# Reading antibody changes against a zinc ribbon protein

The target is a TFIIB-type zinc ribbon-containing protein from Methanomicrobia, possibly just one domain of it.

Target: MEEDFSIEPDEKMIKVCPVCGNSDLYYEAGGYMGMVYHCKNCGYIGSLVVEANEEMIKKIKEDYRSEKDKKNE

Starting antibody Fv: VH: QVQLVQSGAEVKKPGASVKVSCKASGYTFTRLIFNWVRQAPGQGLEWIGWIFALTGRAKYNEKFKGRVTMTRDTSISTAYMELSRLRSDDTAVYYCATEPVSPNNYEQYWGQGTLVTVSS VL: DIQMTQSPSSLSASVGDRVTITCKASQNVFRFLAWFQQKPGKAPKALIYSATNLSSGVPSRFSGSGSGTDFTLTISSLQPEDFATYYCQQSGGQRVTFGQGTKLEIK

In silico complex, binder last:
């Protein structure tokens, strides 16, 4: 059924910002909307966080750096 | 900036499945969240679910009771929504809409829509 | 789920009028509120994101205000091309929900 389900344990997954890949996130306690995360690095605010391994984190950070460089042109 | 082009209209019989595609350009595909939204004739907008292109993680509206699957193919910058066990009340225009994952811009872009007609 | 209730459901107005459409969320959505315009046979078009930010290419006669649970879309001087259906959308939770829509018709 699923290719990753039966054979591939991903032992090291951490929660990171989907925008910048940084793990310095905090959860807004007592909010009416449930789970809202704040990224201290890039200012992202939203309900989406990515559980990511080293490879995914690297990709997120590369994509972020590429987009940031375009804006600074 | 983001452009979304959807697959063409489909006519299906009850019980069949349909898979709608949404090809994105003008932005880094893996930094897009794809929402799928439908609109039955004369009705409002109904959210079906979203998928994050990088990870393939999806969240679905429970109304669709396991009948929906969202996938993507990063090699061709395309998101997919498949709806199974079609009923006549699934007749609608199906839209993909993207939101970039960005700290300062949450502007949404919409595809042109795909009419799915379910009739006996 | 967060319910989004728009008021009014329909509205008749004349060119040049100031039009106000409201959207009420059943729970705090902070500023994660968007407004869309849809004309018959067309895809929705983004007007406002993050409650108050004008989307690219949208005329300055459109404005959004509010935060939390009460939000307003204002058209300061109605133009003929503004007759359409307007939707609000919240994206502050894990699920997205839309208001039921407001149909704006020519008087």
């Amino acid at each position: 059924m699923e290719e990753d389900f039966s054979i591939e344990p991903d032992e090291k997954m951490i929660k990171v910002c989907p925008v910048c890949g940084n793990s310095d996130l905090y959860y807004e306690a007592g909010g009416y909307m449930g789970m809202v995360y704040h990224c201290k690095n890039c200012g992202y605010i939203g309900s989406l966080v990515v559980e990511a391994n080293e490879e995914m984190i690297k990709k997120i950070k590369e994509d972020y750096r590429s987009e940031k460089d375009k804006k600074n042109e | 900036q983001v452009q979304l082009v959807q697959s063409g209209a489909e006519v299906k019989k009850p019980g069949a499945s349909v898979k709608v595609s949404c090809k994105a350009s003008g932005y880094t595909f893996t930094r897009l969240i794809f929402n799928w939204v439908r609109q039955a004739p004369g009705q409002g907008l109904e959210w079906i679910g979203w998928i994050f292109a990088l990870t393939g993680r999806a969240k679905y509206n429970e109304k669709f009771k396991g009948r929906v699957t969202m996938t993507r193919d990063t090699s061709i910058s395309t998101a997919y929504m498949e709806l199974s066990r079609l009923r006549s009340d699934d007749t609608a225009v199906y839209y993909c809409a993207t939101e970039p994952v960005s700290p300062n811009n949450y502007e949404q872009y919409w595809g042109q829509g795909t009419l799915v007609t379910v009739s006996s | 789920d967060i319910q989004m209730t728009q008021s009014p459901s329909s509205l008749s107005a004349s060119v040049g009028d100031r039009v106000t459409i409201t959207c009420k969320a059943s729970q705090n959505v902070f500023r994660f509120l968007a407004w869309f315009q849809q004309k018959p046979g067309k895809a929705p078009k983004a007007l406002i994101y993050s409650a108050t930010n004008l989307s690219s290419g949208v005329p300055s006669r459109f404005s959004g205000s509010g935060s939390g649970t009460d939000f307003t879309l204002t058209i300061s001087s109605l133009q003929p091309e503004d007759f359409a259906t307007y939707y609000c959308q919240q994206s502050g939770g894990q699920r997205v929900t839309f208001g039921q829509g407001t149909k704006l018709e020519i008087k």

The site includes a nonpolar patch around Pro18, Val19, Leu48 and Val50, and a helix carrying Ile60, Asp63 and Glu67. Antibody residues are marked VH or VL, unmarked residues are the target's, and numbering runs sequentially along each chain. All structures and binding effects here are predicted by computation, not measured in a lab.

Each mutant is built on the working design, the best so far, and compared with it.

## 1. VL G93N

VL G93N is predicted to be harmless. The backbone of VL Gly93 hydrogen-bonds to Ser47, whereas asparagine only grazes it, so that bond seems dispensable. The starting design stays.

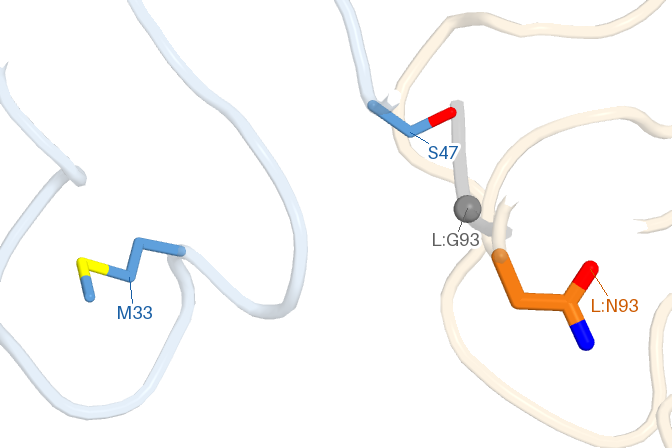
VL G93N near Met33 and Ser47, with the old side chain gray, the new one orange and target residues blue. Only one of the repeated predictions is pictured each time, with dashes for its possible hydrogen bonds; only those that persist from model to model count as bonds in the text.

## 2. VH F52Y, VH Y106F, VL R31L

Together, VH F52Y, VH Y106F and VL R31L leave the score about level. VH Tyr52 rests against Val50 as phenylalanine did, and the other two positions have little target contact before or after. None is kept.

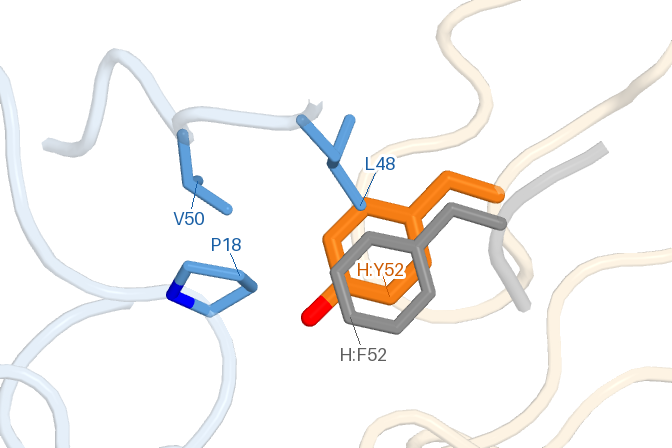
VH F52Y with Pro18, Leu48 and Val50.

## 3. VH R31D, VH I33L

VH R31D with VH I33L is predicted to bind worse. In the working design, VH Arg31 hydrogen-bonds to the Val19 backbone and lies against Asp63 and Tyr64, while VH Ile33 touches Leu48. The mutant cannot be placed reliably. Putting a negative charge near Asp63 is a plausible cause, though the changes are not separated.

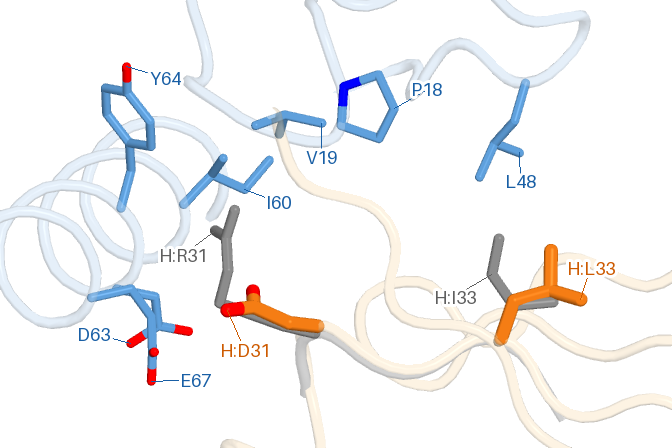
VH R31D and VH I33L laid onto the earlier pose, near Val19, Leu48 and Asp63.

## 4. VH T28N, VH L54K, VH V101L

Combining VH T28N, VH L54K and VH V101L gives a predicted loss. The original residues hydrogen-bond to Glu67, meet Ile60, and cover Pro18 and Val19, respectively. The mutant's placement is uncertain, so it is only a guess that lysine suits greasy Ile60 poorly or that leucine crowds its spot.

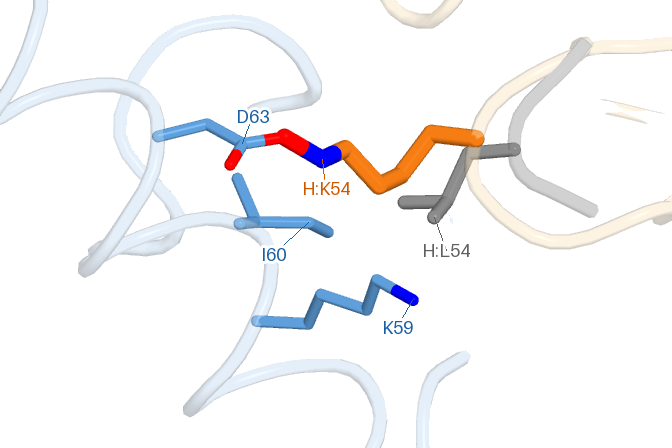
VH L54K beside Lys59, Ile60 and Asp63.

## 5. VH T55I

VH T55I is a predicted gain. Threonine only brushes Val50 and Met56, but isoleucine settles against Phe5, Met56, Lys59 and Ile60. Trading a hydroxyl for more hydrocarbon probably lets it bury this largely nonpolar surface.

VH Arg31 also gains a salt bridge with Asp63, while the hydrogen bonds from VH Thr28 to Glu67 and VL Gly93 to Ser47 disappear. This becomes the working design.

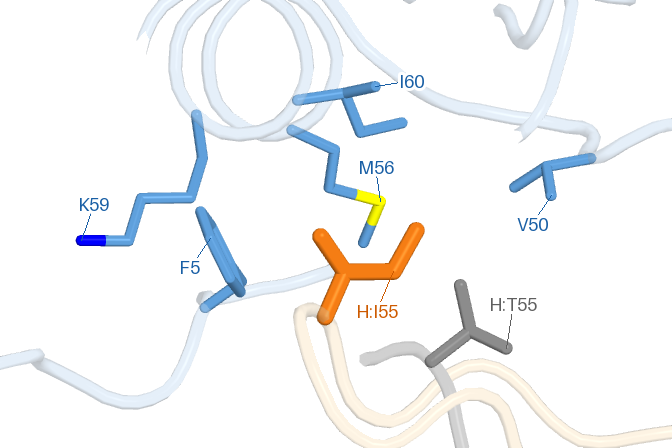
VH T55I among Phe5, Val50, Met56, Lys59 and Ile60.

## 6. VH P103K, VL G92L

The mutant with VH P103K and VL G92L is superior by the score. VH Pro103 sits against Val19, whereas lysine hydrogen-bonds to the Cys42 backbone and lies along Tyr44. VL Leu92 replaces glycine's backbone hydrogen bond to Met35 with packing against Gly34 and Met35.

Both longer side chains offer hydrocarbon to cover the target, and either could account for the gain. Both are carried forward.

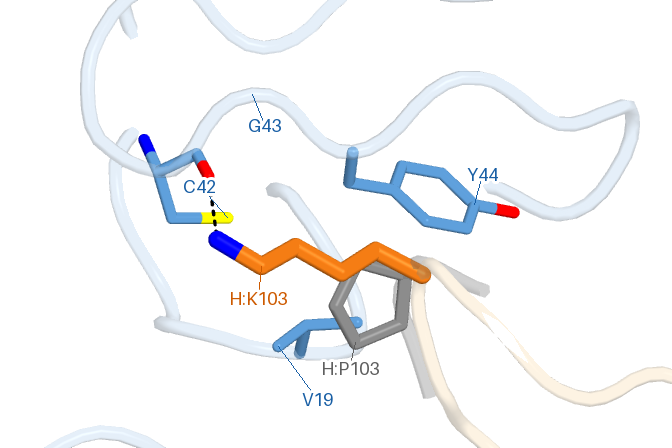
VH P103K with Val19, Cys42, Gly43 and Tyr44.

## 7. VL G93P, VL Q94L

VL G93P plus VL Q94L is predicted to be harmful. VL Pro93 makes firmer contact with Ser47 than glycine does, but VL Leu94 loses glutamine's packing against Leu48 and Val49 and its hydrogen bond to the Val49 backbone. Leucine's side chain cannot form that bond, and proline may also constrain the loop.

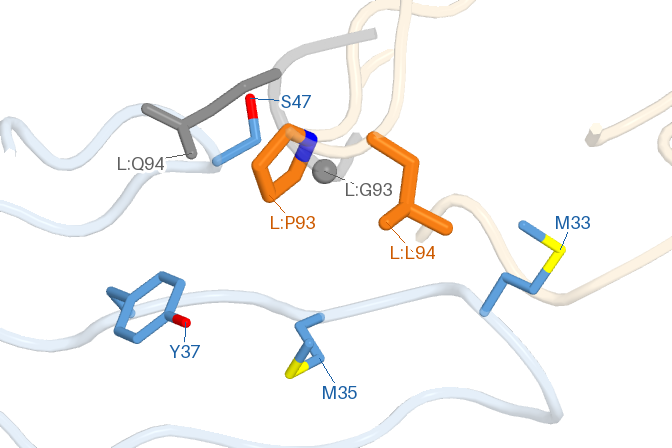
VL Q94L and VL G93P near Met33, Met35 and Ser47, with the old binder laid onto the new pose.

## 8. VH K103V, VH Y106Q, VL N53S

VH K103V, VH Y106Q and VL N53S make little predicted difference. VH Val103 still meets Tyr44 but gives up the bond to Cys42, and VH Gln106 loses tyrosine's bond to the Ile45 backbone. VL position 53 has no lasting contact either way. Neither bond looks essential, and the working design stands.

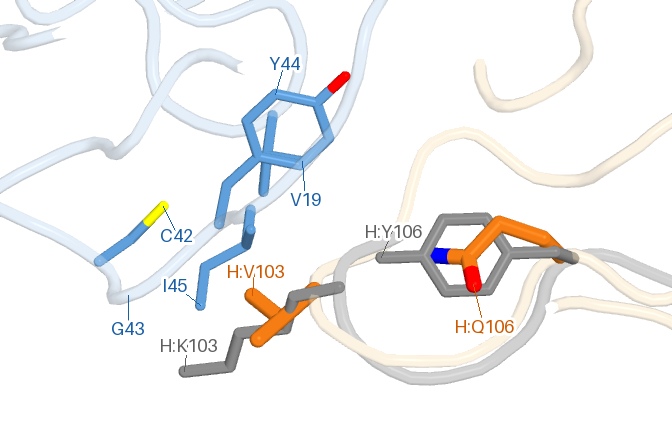
VH K103V and VH Y106Q near Cys42, Tyr44 and Ile45.

## 9. VH T30N

VH T30N scores about the same and is not adopted. Threonine's hydrogen bond to Asp63 fades to a slight touch, while VH Arg31 picks up a bond to the Pro18 backbone, which may compensate.

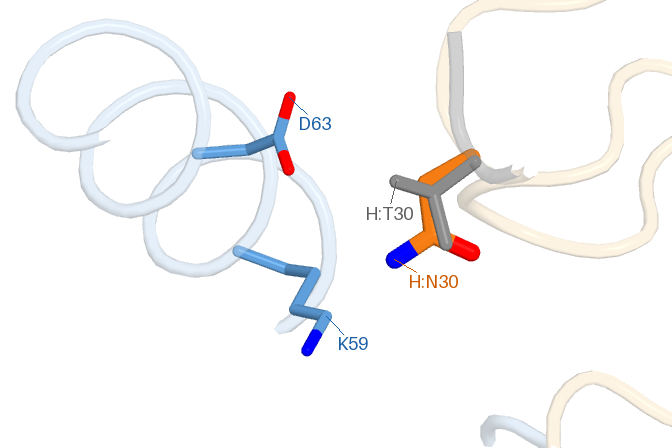
VH T30N near Lys59 and Asp63.

## 10. VH T30N, VH I33L, VH F52Y

With VH T30N, VH I33L and VH F52Y, the antibody is predicted to bind better. VH Tyr52 keeps phenylalanine's contact with Val50, adds packing against Pro18 and hydrogen-bonds to its backbone, a bond phenylalanine lacks the hydroxyl for. VH Asn30 loosens the contact with Asp63, and VH Leu33 that with Leu48, which VH Val101 now covers.

Tyrosine is a tempting explanation, but it brought no gain in mutant 2's different background, so the credit belongs to the combination. All three join the working design.

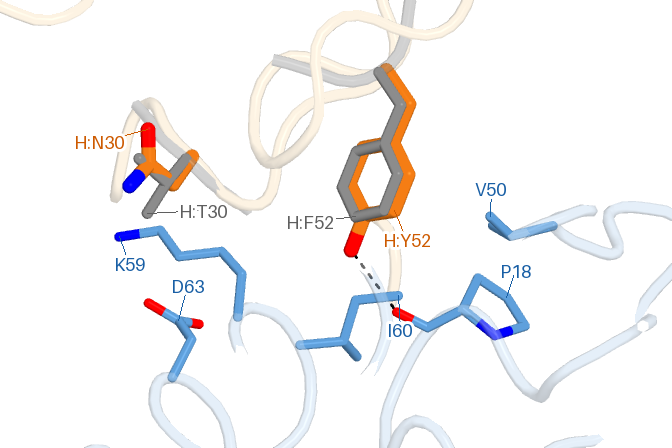
VH F52Y and VH T30N with Pro18, Val50 and Asp63.

## 11. VH T28P

VH T28P is neutral by the score. By now the threonine only skims Glu67, so little is lost when proline drops that contact. It is not kept.

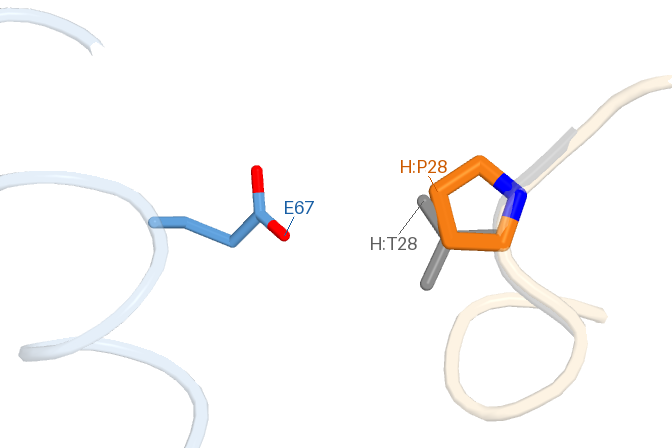
VH T28P near Glu67.

## 12. VH Y52K

VH Y52K causes a large predicted loss. It removes the ring that lies against Pro18 and Val50, along with the hydroxyl bonded to the Pro18 backbone. No dependable arrangement emerges for the mutant, but a flexible, charged chain is probably a poor match for this nonpolar patch.

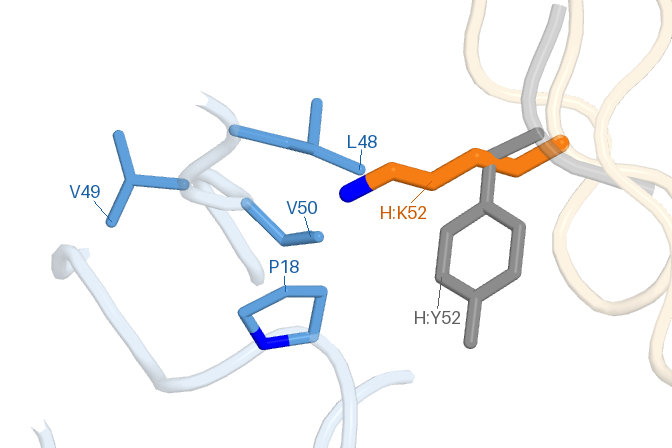
VH Y52K laid onto the earlier pose, near Pro18, Leu48 and Val50.

## 13. VH W50F, VL S91D

The pair VH W50F and VL S91D is predicted to be harmless, and the working design stays. The smaller VH Phe50 ring still reaches Leu48. VL position 91 bonds to Ser47 through its backbone, which may be why aspartate serves as well as serine.

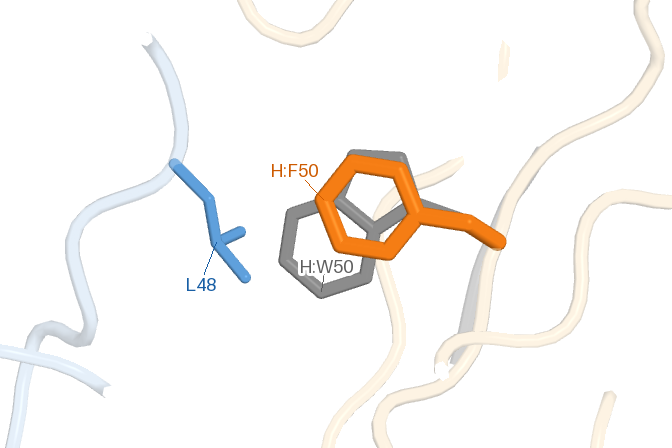
VH W50F against Leu48.

## 14. VH Y52V, VL F32H

VH Y52V with VL F32H is far inferior by the score. VH Val52 touches Leu48 instead of Pro18 and Val50. VL His32 exchanges phenylalanine's packing against Val36, Gly46 and Ser47 for hydrogen bonding to the Met33 and Gly34 backbone, and VH Arg31 loses its salt bridge with Asp63. The new polar contacts apparently cannot repay these losses.

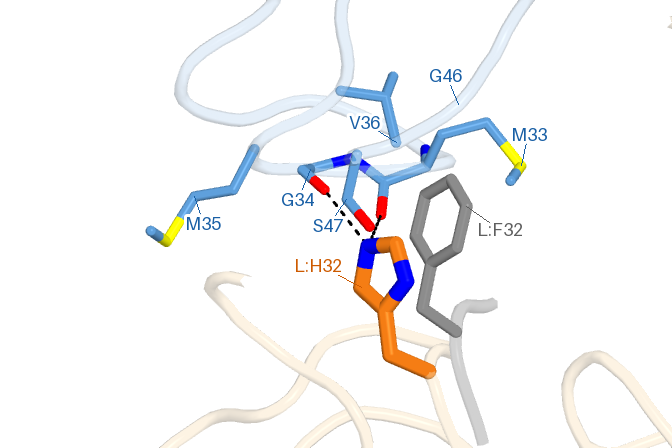
VL F32H near Met33, Gly34, Val36, Gly46 and Ser47.

## 15. VL G93S

VL G93S brings no clear predicted change and is left out. Serine contacts Met33, where glycine lightly touches Gly34, Met35 and Ser47. As with asparagine, a small polar side chain seems tolerated.

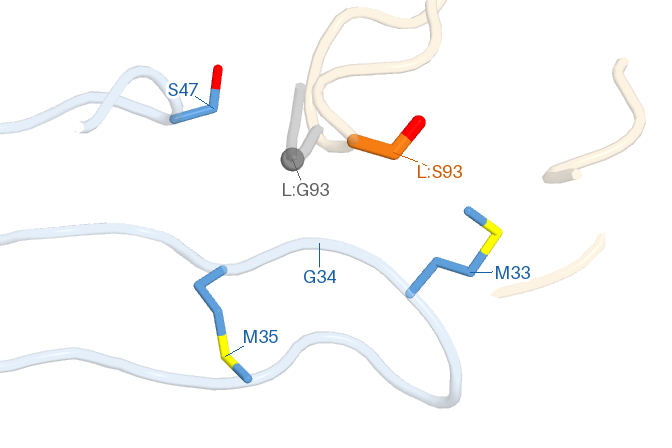
VL G93S among Met33, Gly34, Met35 and Ser47.

## 16. VH Y52H, VL F32W, VL G93P

The mutant carrying VH Y52H, VL F32W and VL G93P is predicted to bind much worse, and its position on the target is unresolved. Histidine may be too short and polar to replace VH Tyr52 at Pro18 and Val50. Tryptophan could crowd Val36, Gly46 and Ser47, and proline could stiffen the VL loop. Their shares of the loss are unknown.

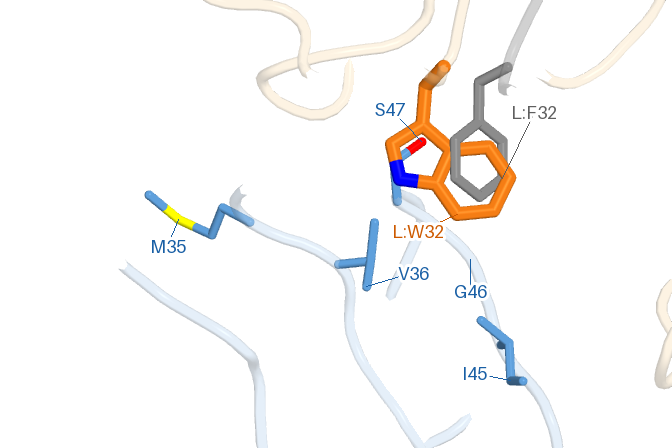
VL F32W with Val36, Gly46 and Ser47.

## 17. VH Y52R, VL L92V, VL Q94G

A large predicted loss follows VH Y52R, VL L92V and VL Q94G. VH Arg52 still bonds to the Pro18 backbone but loses the packing against Pro18 and Val50, suggesting that the bond alone is not enough. VL Val92 retains the Gly34 and Met35 contacts, while VL Gly94 forfeits the bond to Val49. VH Arg31 also lets go of Pro18 and Val19.

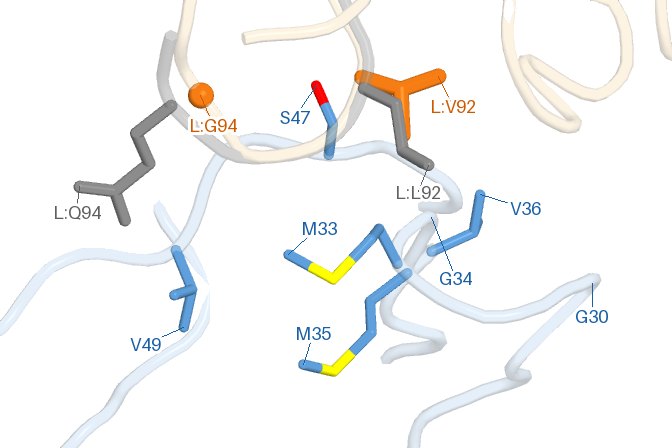
VL L92V and VL Q94G near Gly34, Met35, Ser47 and Val49.

## What the predictions favor

The best design is mutant 10, which carries VH T30N, I33L, F52Y, T55I and P103K, plus VL G92L. It is far superior to the start by the score, and its interface is modelled with confidence.

Final Fv: VH: QVQLVQSGAEVKKPGASVKVSCKASGYTFNRLLFNWVRQAPGQGLEWIGWIYALIGRAKYNEKFKGRVTMTRDTSISTAYMELSRLRSDDTAVYYCATEPVSKNNYEQYWGQGTLVTVSS VL: DIQMTQSPSSLSASVGDRVTITCKASQNVFRFLAWFQQKPGKAPKALIYSATNLSSGVPSRFSGSGSGTDFTLTISSLQPEDFATYYCQQSLGQRVTFGQGTKLEIK

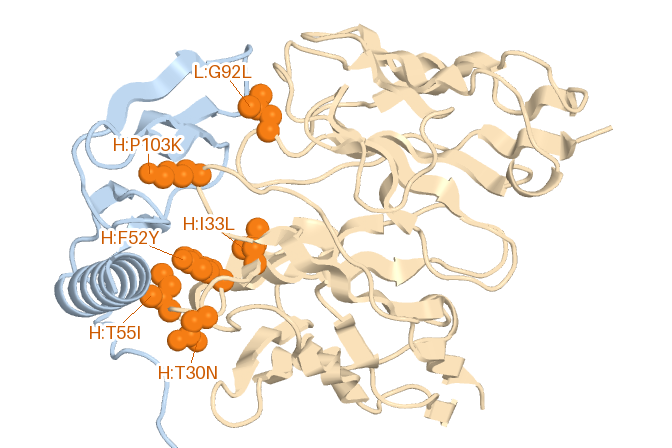
The final complex, with the target pale blue, the antibody pale orange and side chains that differ from the start as orange spheres.

The predictions favor nonpolar cover on the target's greasy patches. The clearest support is for isoleucine at VH 55, against Phe5, Val50 and Ile60, and tyrosine at VH 52, over Pro18 and Val50. Tryptophan or phenylalanine at VH 50 covers Leu48, and lysine or valine at VH 103 meets Tyr44.

On evidence from combined changes, they also favor leucine at VH 54 and VL 92 and phenylalanine at VL 32. The same goes for VH Arg31, which links Asp63 to the Pro18 and Val19 backbone, and VL Gln94, which bonds to the Val49 backbone.

Above all, avoid giving up the six-membered ring at VH 52, since every mutant without it suffers a large predicted loss. Be wary, too, of an acid at VH 31, lysine at VH 54 and proline at VL 93, each seen only in inferior combinations.